# Reviewing a nanobody against an ArpU family transcriptional regulator

The site on this ArpU family transcriptional regulator is largely helical and mixes nonpolar side chains with polar and charged ones. A binder has to bury hydrocarbon while compensating the polar groups it takes away from water. Structures and binding effects were all predicted by computation, with no experimental measurements.

Target sequence: MNDLGLLYSDDQVNAAITESQKILKSYRQLKVLKKIKFPNIKSPTFSDMPRGGNGKVDSHLSAYINVISRIEQIERCVARCELLQSIILQHKYLDDTTYPQWKLAEMSGYSVRRYNDYLNSALLQFASAYRVL

Starting nanobody: DVQLVESGGGLVQPGGSLRLSCAASGDISRFAILGWYRQAPGKQRELVATILPSGRTIYADSVKGRFTISRDNAKNTVYLQMNSLRPEDTAVYYCNAQRNGLFGPDEDYWGQGTLVTVSS

Folding the sequences together gives this model.
Amino acid sequence: MNDLGLLYSDDQVNAAITESQKILKSYRQLKVLKKIKFPNIKSPTFSDMPRGGNGKVDSHLSAYINVISRIEQIERCVARCELLQSIILQHKYLDDTTYPQWKLAEMSGYSVRRYNDYLNSALLQFASAYRVL
Amino acid sequence: DVQLVESGGGLVQPGGSLRLSCAASGDISRFAILGWYRQAPGKQRELVATILPSGRTIYADSVKGRFTISRDNAKNTVYLQMNSLRPEDTAVYYCNAQRNGLFGPDEDYWGQGTLVTVSS
């Protein structure tokens, strides 16, 4: 059932699930991008970042902020989900290891069908948090 | 839409301090990025400081250790405490708020700016 009831139609629910998947699928790529393009950044300061000439320093700093902002937003939105849903999203999208669906269901302790129902619920909770945050 | 209004700029001598405020017409907790930029005459606008919802702060190297960004969600206000000001800090300072869109493009809001002049 649609957890967002008064705010979304059934078509909007499906769109929210799709957009949540798209955002969550980007997480691992963002983590890799952070490590490759912005190495040795250990604190919120940019003291270890390369400095360029006109505009290039600003572009590089802005790109870093965009990357870490998106990572943090995803992590915060996952953390605002109910406990089960947050664990499901963590293992499916945020863990370094990518697991096949049968393993994800096994890790959850549910059948694949019930796992998928909880996954859809988690994606809706993520969309709701993402809209606010 | 959200309006951002900066205040607190002015003329100050080198070594002095100023505190800039940015009042938002809406809930600042909804923004993924809150920050300050500045633009000196004839130069490109540059990032000064950013604060994320986690409380993580990011500073340009030129201001690190001298400037502090903070936020007060209850007052919907972002602050920039500027200490040990130098003539090269002279610029128009702009407040910026960014929000990542779920179904549409990202949103990016700017204030009108407040002038800071550091001169002996």
């Amino acid at each position: 059932m649609n957890d967002l009831g008064l705010l979304y139609s059934d078509d909007q629910v499906n769109a929210a699930i799709t957009e949540s998947q798209k955002i969550l699928k980007s997480y691992r790529q963002l983590k890799v991008l952070k490590k490759i393009k912005f190495p040795n950044i250990k604190s919120p300061t940019f003291s270890d970042m390369p400095r360029g000439g006109n505009g290039k320093v600003d572009s590089h700093l802005s790109a870093y902020i965009n990357v870490i902002s998106r990572i943090e937003q995803i992590e915060r939105c996952v953390a605002r989900c109910e406990l089960l849903q947050s664990i499901i999203l963590q293992h499916k999208y945020l863990d370094d290891t990518t697991y096949p669906q049968w393993k994800l269901a096994e890790m959850s302790g549910y059948s694949v069908r019930r796992y998928n129902d909880y996954l859809n619920s988690a994606l809706l909770q993520f969309a709701s948090a993402y809209r606010v945050l | 839409d959200v309006q951002l209004v900066e205040s607190g700029g002015g003329l100050v001598q080198p070594g002095g301090s100023l505190r800039l405020s940015c009042a938002a017409s809406g809930d600042i907790s909804r923004f993924a990025i809150l920050g300050w930029y500045r633009q000196a005459p004839g130069k490109q606008r540059e990032l000064v400081a950013t604060i994320l919802p986690s409380g993580r702060t990011i500073y340009a190297d030129s201001v690190k250790g001298r400037f502090t960004i903070s936020r007060d969600n209850a007052k919907n206000t972002v602050y920039l405490q500027m200490n040990s000001l130098r003539p090269e800090d002279t610029a128009v300072y702009y407040c910026n708020a960014q929000r990542n869109g779920l179904f549409g493009p990202d949103e990016d809001y700017w204030g009108q700016g407040t002038l800071v002049t550091v001169s002996s």

Numbering is sequential along each chain and follows no antibody scheme. Every edit was made in the binder, and each mutant was compared with the parent sequence, meaning the best design up to that point. The starting nanobody could not be placed reliably on the target.

## 1. L102->F

With L102->F in CDR3, predicted binding was much stronger. The nanobody now took a defined position, with F102 against target A16, E19, S20, I23, A127, Y130 and R131. The broad ring probably suited this patch by covering both its nonpolar residues and the carbon stems of its charged ones. This mutant became the parent sequence.

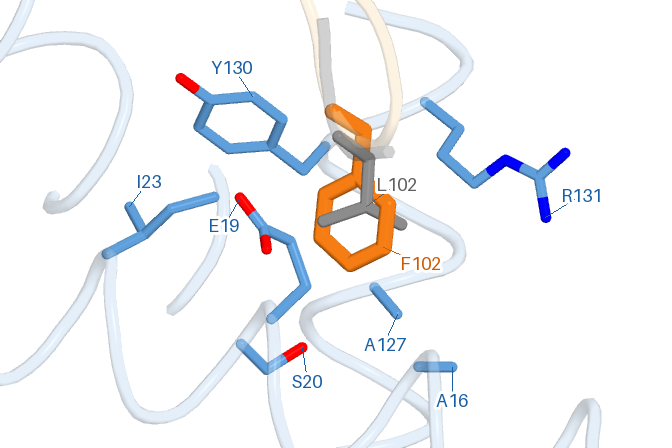
L102->F near target A16, I23, A127 and Y130, with the old side chain gray, the new one orange and target residues blue. Throughout, dashed lines are the polar contacts of just the one model drawn; a bond that most other predictions lack is treated as absent in the text.

## 2. R30->K/I58->V/F103->H

The combination R30->K/I58->V/F103->H was computed to be strongly unfavorable. In CDR1, K30 lost the arginine's hydrogen bond to the backbone of target R131. In CDR2, V58 kept target L61 and I65 and added Y64. In CDR3, F103 had rested against target A15, A16, E19 and R131, whereas H103 only grazed E19 and I23. Losing that nonpolar cover was a plausible cause, but this mutant could not separate the edits.

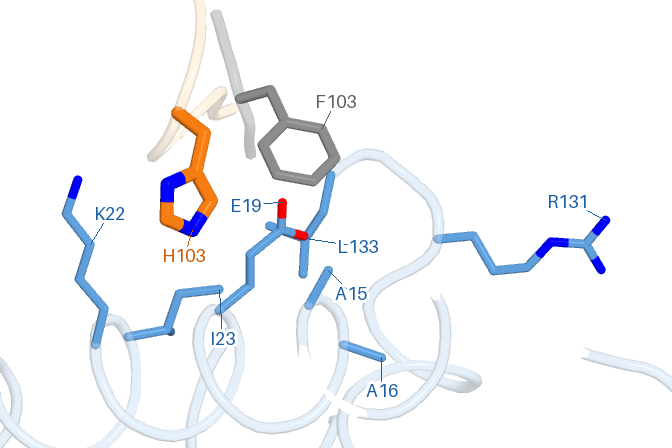
F103->H with target A15, A16, E19, I23 and R131.

## 3. F102->A

F102->A made predicted binding much weaker. Of the ring's partners on the target, alanine retained only Y130. The nanobody shifted, and its F103 left target A15 and A16. A methyl group was apparently too small to hold the loop across this patch.

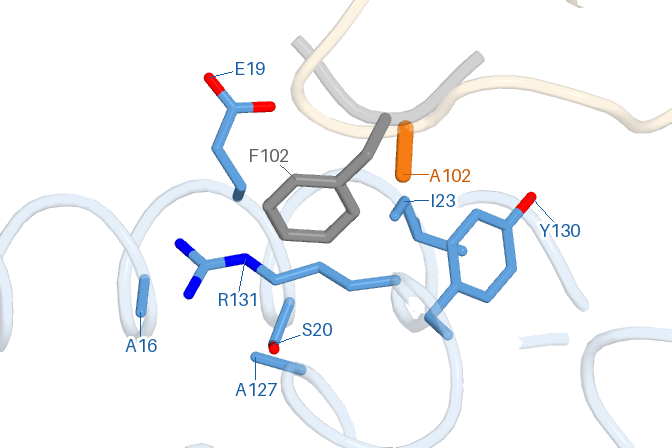
F102->A beside target A16, I23, A127 and Y130.

## 4. F102->H

For F102->H, the computed effect was highly unfavorable. Histidine kept target I23 and Y130 and hydrogen-bonded to R70, but gave up the rest of the phenylalanine's patch. Binder F103 again lost target A15 and A16. A smaller, polar ring seemed a poor substitute for hydrocarbon, even with a new hydrogen bond.

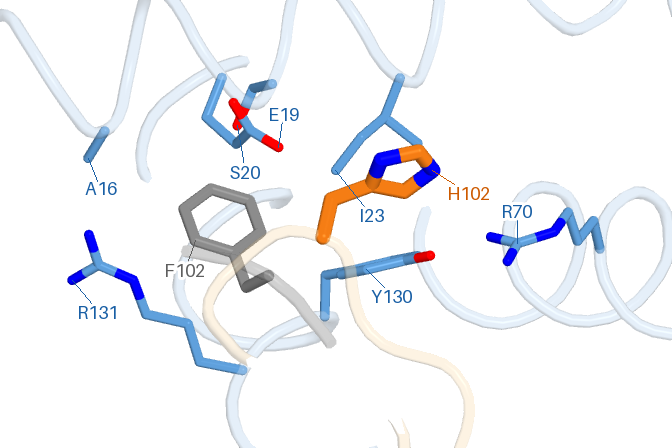
F102->H among target I23, R70 and Y130.

## 5. S54->P

Predicted binding became far weaker with S54->P in CDR2. Serine had hydrogen-bonded to target E72, and the mutant had no dependable bound arrangement. Proline lacks both a hydroxyl and a backbone NH, and it restricts loop shape, so either lost bonding or distortion could have been responsible.

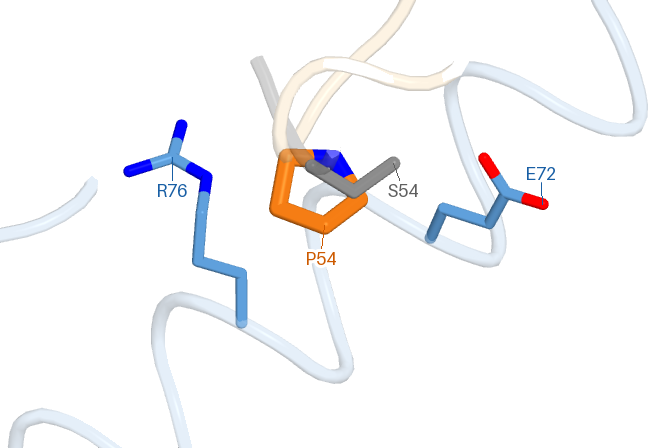
S54->P with target E72 and R76.

## 6. P53->G/I58->V/N100->Y

P53->G/I58->V/N100->Y was computed to be favorable. In CDR2, G53 largely gave up the proline's contact with target R76, while V58 kept L61 and I65 and added P44. In CDR3, N100 had touched target Q73 and Y130, with a hydrogen bond to Q73. Y100 lay against S69, R70, Q73 and Y130 and hydrogen-bonded to S69.

Tyrosine offers a broad face with a polar tip, which may have suited this mixed surface, although no edit was isolated. All three were carried into the new parent sequence.

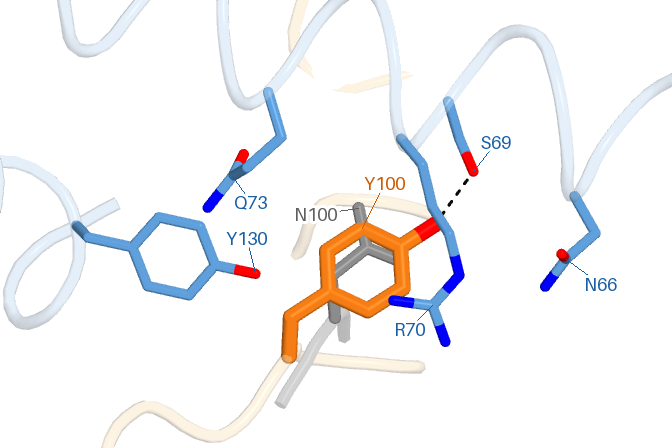
N100->Y alongside target S69, R70, Q73 and Y130.

## 7. F103->H

Made alone, F103->H gave much weaker predicted binding. The phenylalanine's contacts with target A15, A16 and R131 gave way to a glancing touch on E19, and binder Y100 lost target S69. New hydrogen bonds from the binder's R99 and G101 to target Y130 did not compensate. This suggested that F103->H could account for much of the loss in mutant 2.

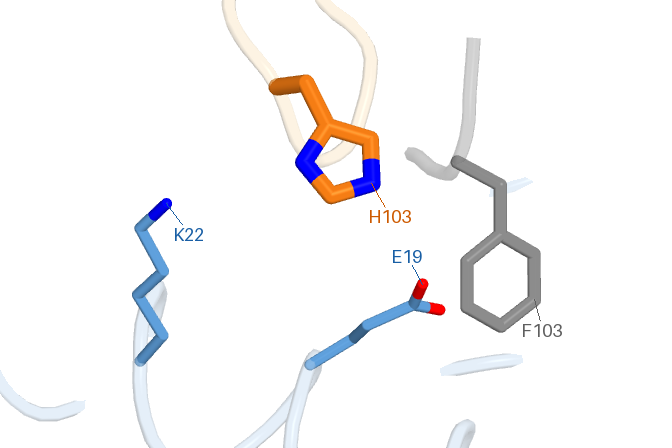
F103->H near target E19 and K22, with the old binder superimposed on the new pose.

## 8. R30->Y/I33->R

The CDR1 pair R30->Y/I33->R left predicted binding about the same. Y30 stayed against target V132 but lost the arginine's hydrogen bond to its backbone. I33 had touched target I65 and S69, while R33 kept I65 and hydrogen-bonded to N66. Arginine's carbon stem may have replaced part of the isoleucine surface, though opposing effects of the edits could also have cancelled. Neither was kept.

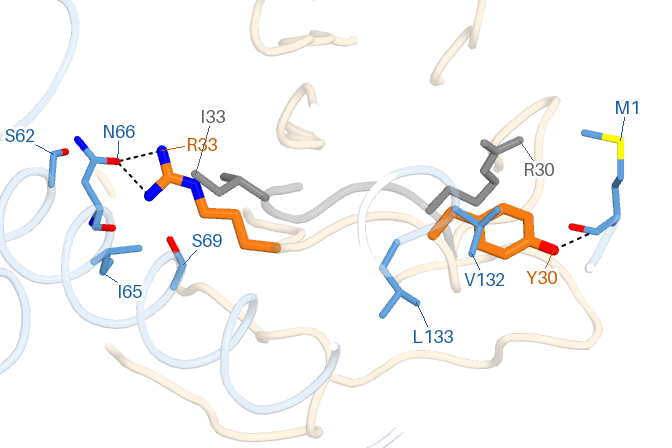
R30->Y/I33->R with target I65, N66, S69 and V132.

## 9. Y100->V/G101->E

In CDR3, Y100->V/G101->E was computed to be very unfavorable. Valine retained only target R70, losing S69, Q73 and Y130. G101 had been in marginal contact with target Y130, and E101 instead formed a backbone hydrogen bond to R70. Binder F102 also lost target A16 and picked up R70 and I74. Removing the tyrosine's broad face may have unseated the loop, but the added charge could have contributed.

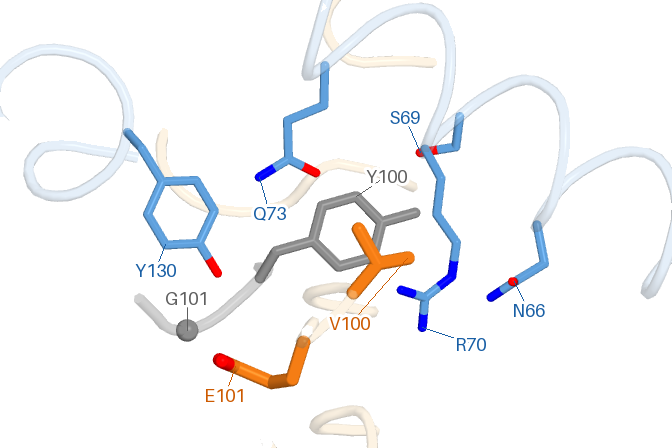
Y100->V/G101->E near target S69, R70, Q73 and Y130.

## 10. F103->Y

Predicted binding was far weaker after F103->Y. Tyrosine touched and hydrogen-bonded to target E19, but left A15, A16 and R131. The binder's R30 also lost target V132, and its Y100 lost packing with S69. As with histidine, a polar group on the ring appeared to favor E19 at the expense of the alanines.

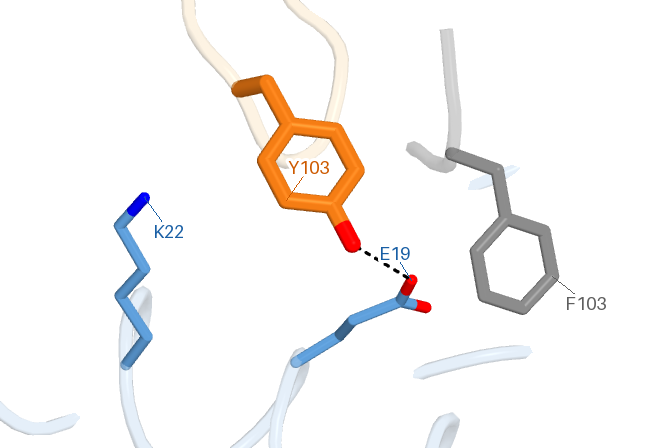
F103->Y beside target E19 and K22, with the old binder overlaid on the new pose.

## 11. R30->K

R30->K alone was computed to be roughly neutral. Arginine had touched target V132 and hydrogen-bonded to its backbone, whereas lysine only brushed V132 and L133. That hydrogen bond therefore seemed dispensable, perhaps because water can satisfy the same groups near the target's chain end. R30 was retained.

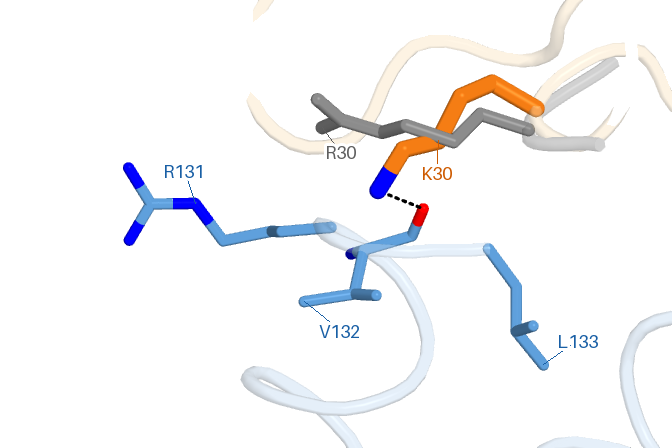
R30->K with target R131, V132 and L133.

## 12. F102->L

Restoring leucine with F102->L left predicted binding essentially unchanged. L102 kept target E19, A127, Y130 and R131 while losing A16, S20 and I23.

The reverse edit had mattered greatly in mutant 1, so the requirement at this position depended on the rest of the binder. The edits from mutant 6 may have supplied enough support for a smaller hydrophobic side chain to suffice. The parent sequence kept F102.

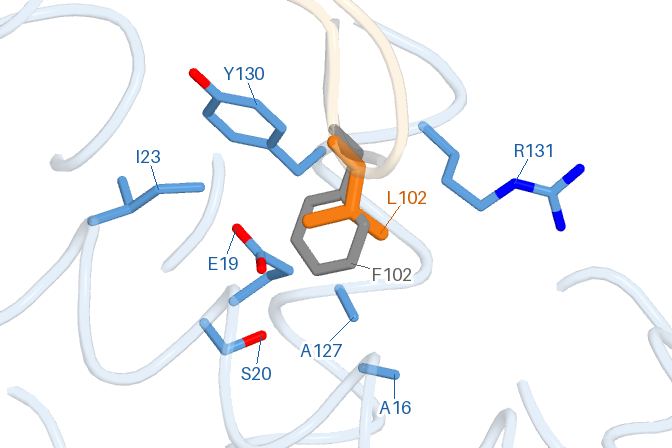
F102->L against target E19, I23, A127, Y130 and R131.

## 13. F102->R

F102->R was computed to be severely unfavorable. The phenylalanine's patch was lost, and the nanobody could no longer be positioned with confidence. Although target E19 offered a possible partner, arginine would have brought a charge close to target I23, A127 and the positive R131. Bulk without hydrophobic character seemed insufficient.

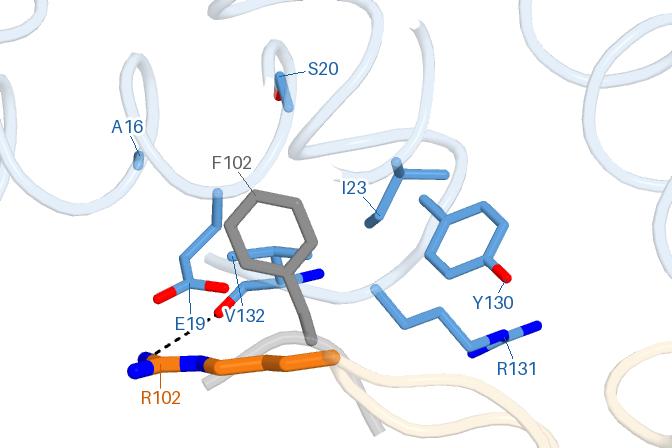
F102->R near target E19, I23, Y130 and R131.

## 14. Y59->R

Y59->R in CDR2 made no appreciable difference to predicted binding. Tyrosine had only skimmed target P44 and L61, and arginine found no lasting partner. The position probably lay too far toward the rim for its chemistry to matter much, and the edit was dropped.

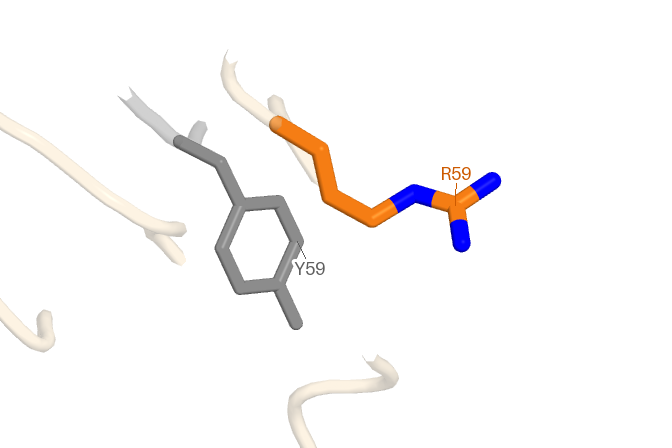
Y59->R, with no target residue close enough to be drawn.

## 15. R30->I/G101->L/F102->L

With R30->I/G101->L/F102->L, predicted binding stayed about level. I30 lost the backbone hydrogen bond to target V132 and sat loosely by V132 and L133. L101, like glycine, hardly reached target Y130. L102 covered the phenylalanine's patch except for target S20 and I23. This agreed with the tolerance seen in mutants 11 and 12, and the parent sequence was unchanged.

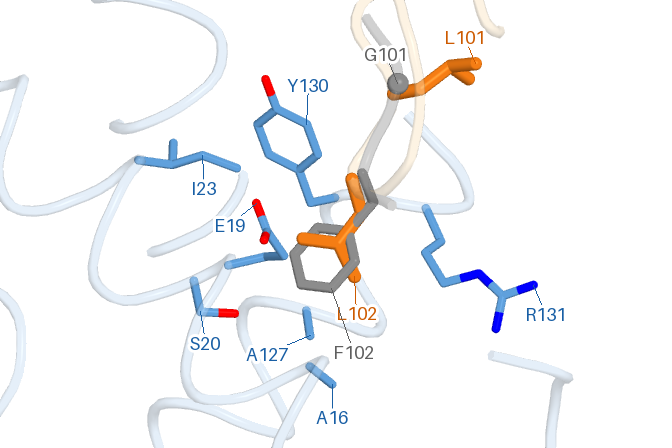
G101->L and F102->L with target A16, E19, A127, Y130 and R131.

## 16. G53->R/S54->P/F102->G

Predicted binding was drastically weaker for G53->R/S54->P/F102->G. No credible placement remained, so the binder's S54 bond to target E72, its F102 packing and its faint G53 contact with target R76 could not be recovered. Proline at 54 and a very small residue at 102 had each been costly in an earlier parent sequence, so either might have sufficed. The effect of R53 could not be judged.

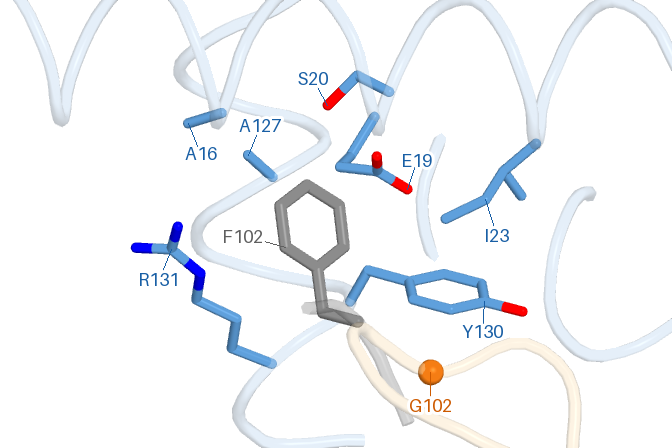
F102->G beside target A16, I23, A127 and Y130.

## 17. A32->Q/G101->L

The computed effect of A32->Q/G101->L was favorable. In CDR1, alanine had just reached target S69 and Q73. Q32 lay against Q73, hydrogen-bonded to S69 through its own backbone, and bonded to the backbone of target L133. L101 remained at the margin of target Y130. In the framework, binder Y37 and Q44 gained hydrogen bonds to target S62 and the G55 backbone, respectively.

The contacts pointed to glutamine's reach and polarity as the likelier cause, but it was never tested alone. Both edits entered the parent sequence.

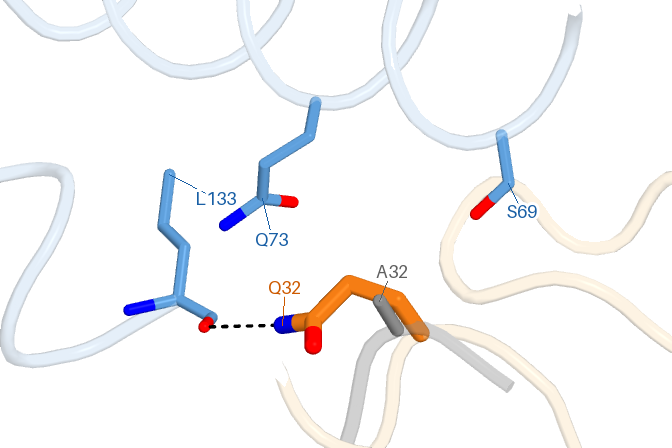
A32->Q with target S69, Q73 and L133.

## 18. D106->P

D106->P in CDR3 had little net effect on predicted binding. Proline gave up the salt bridge to target R70, and the binder's Q32, Y37 and Q44 lost their bonds to target S69, S62 and G55. Binder Y37 and R45 gained packing with target V57. That may have offset the losses, but the contacts did not clearly explain the balance. D106 stayed.

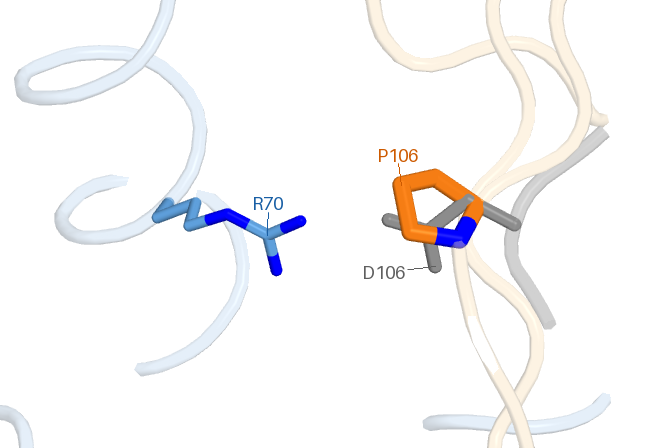
D106->P next to target R70.

## What the predictions favor

The best design was mutant 17, which carried A32->Q/P53->G/I58->V/N100->Y/G101->L/L102->F relative to the start. Its modelled interface was confident, and its predicted binding was much stronger than that of the starting nanobody.

Final nanobody: DVQLVESGGGLVQPGGSLRLSCAASGDISRFQILGWYRQAPGKQRELVATILGSGRTVYADSVKGRFTISRDNAKNTVYLQMNSLRPEDTAVYYCNAQRYLFFGPDEDYWGQGTLVTVSS

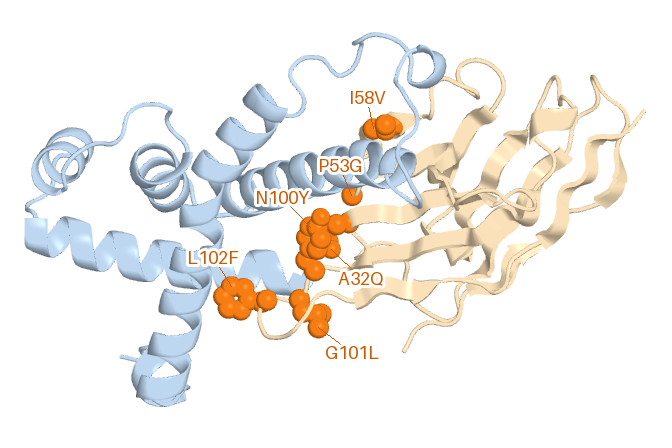
The whole final complex, with the target pale blue, the binder pale orange and side chains that differ from the start as orange spheres.

The predictions favored a hydrophobic CDR3 tip over the target helices bearing A15, A16, I23, A127, Y130 and R131. Binder position 102 needed a large nonpolar side chain: phenylalanine served in both backgrounds, and leucine only in the later one. Alanine, histidine and arginine were costly there. At binder position 103, phenylalanine was strongly preferred to histidine or tyrosine.

Around target S69 and Q73, the favored designs combined packing with hydrogen bonding through binder Y100 and Q32, although each arrived with other edits. Binder S54 supplied a donor to target E72, and proline there is best avoided. Binder I33, L47, T50, L52 and V58 covered the helix bearing target L61, I65 and I68, but their individual importance was not established.

Binder positions 30, 59 and 106 tolerated the substitutions tested alone, even where a hydrogen bond or salt bridge disappeared. The predictions thus favored preserving nonpolar cover at binder positions 102 and 103, and argued against trading it for an extra hydrogen bond.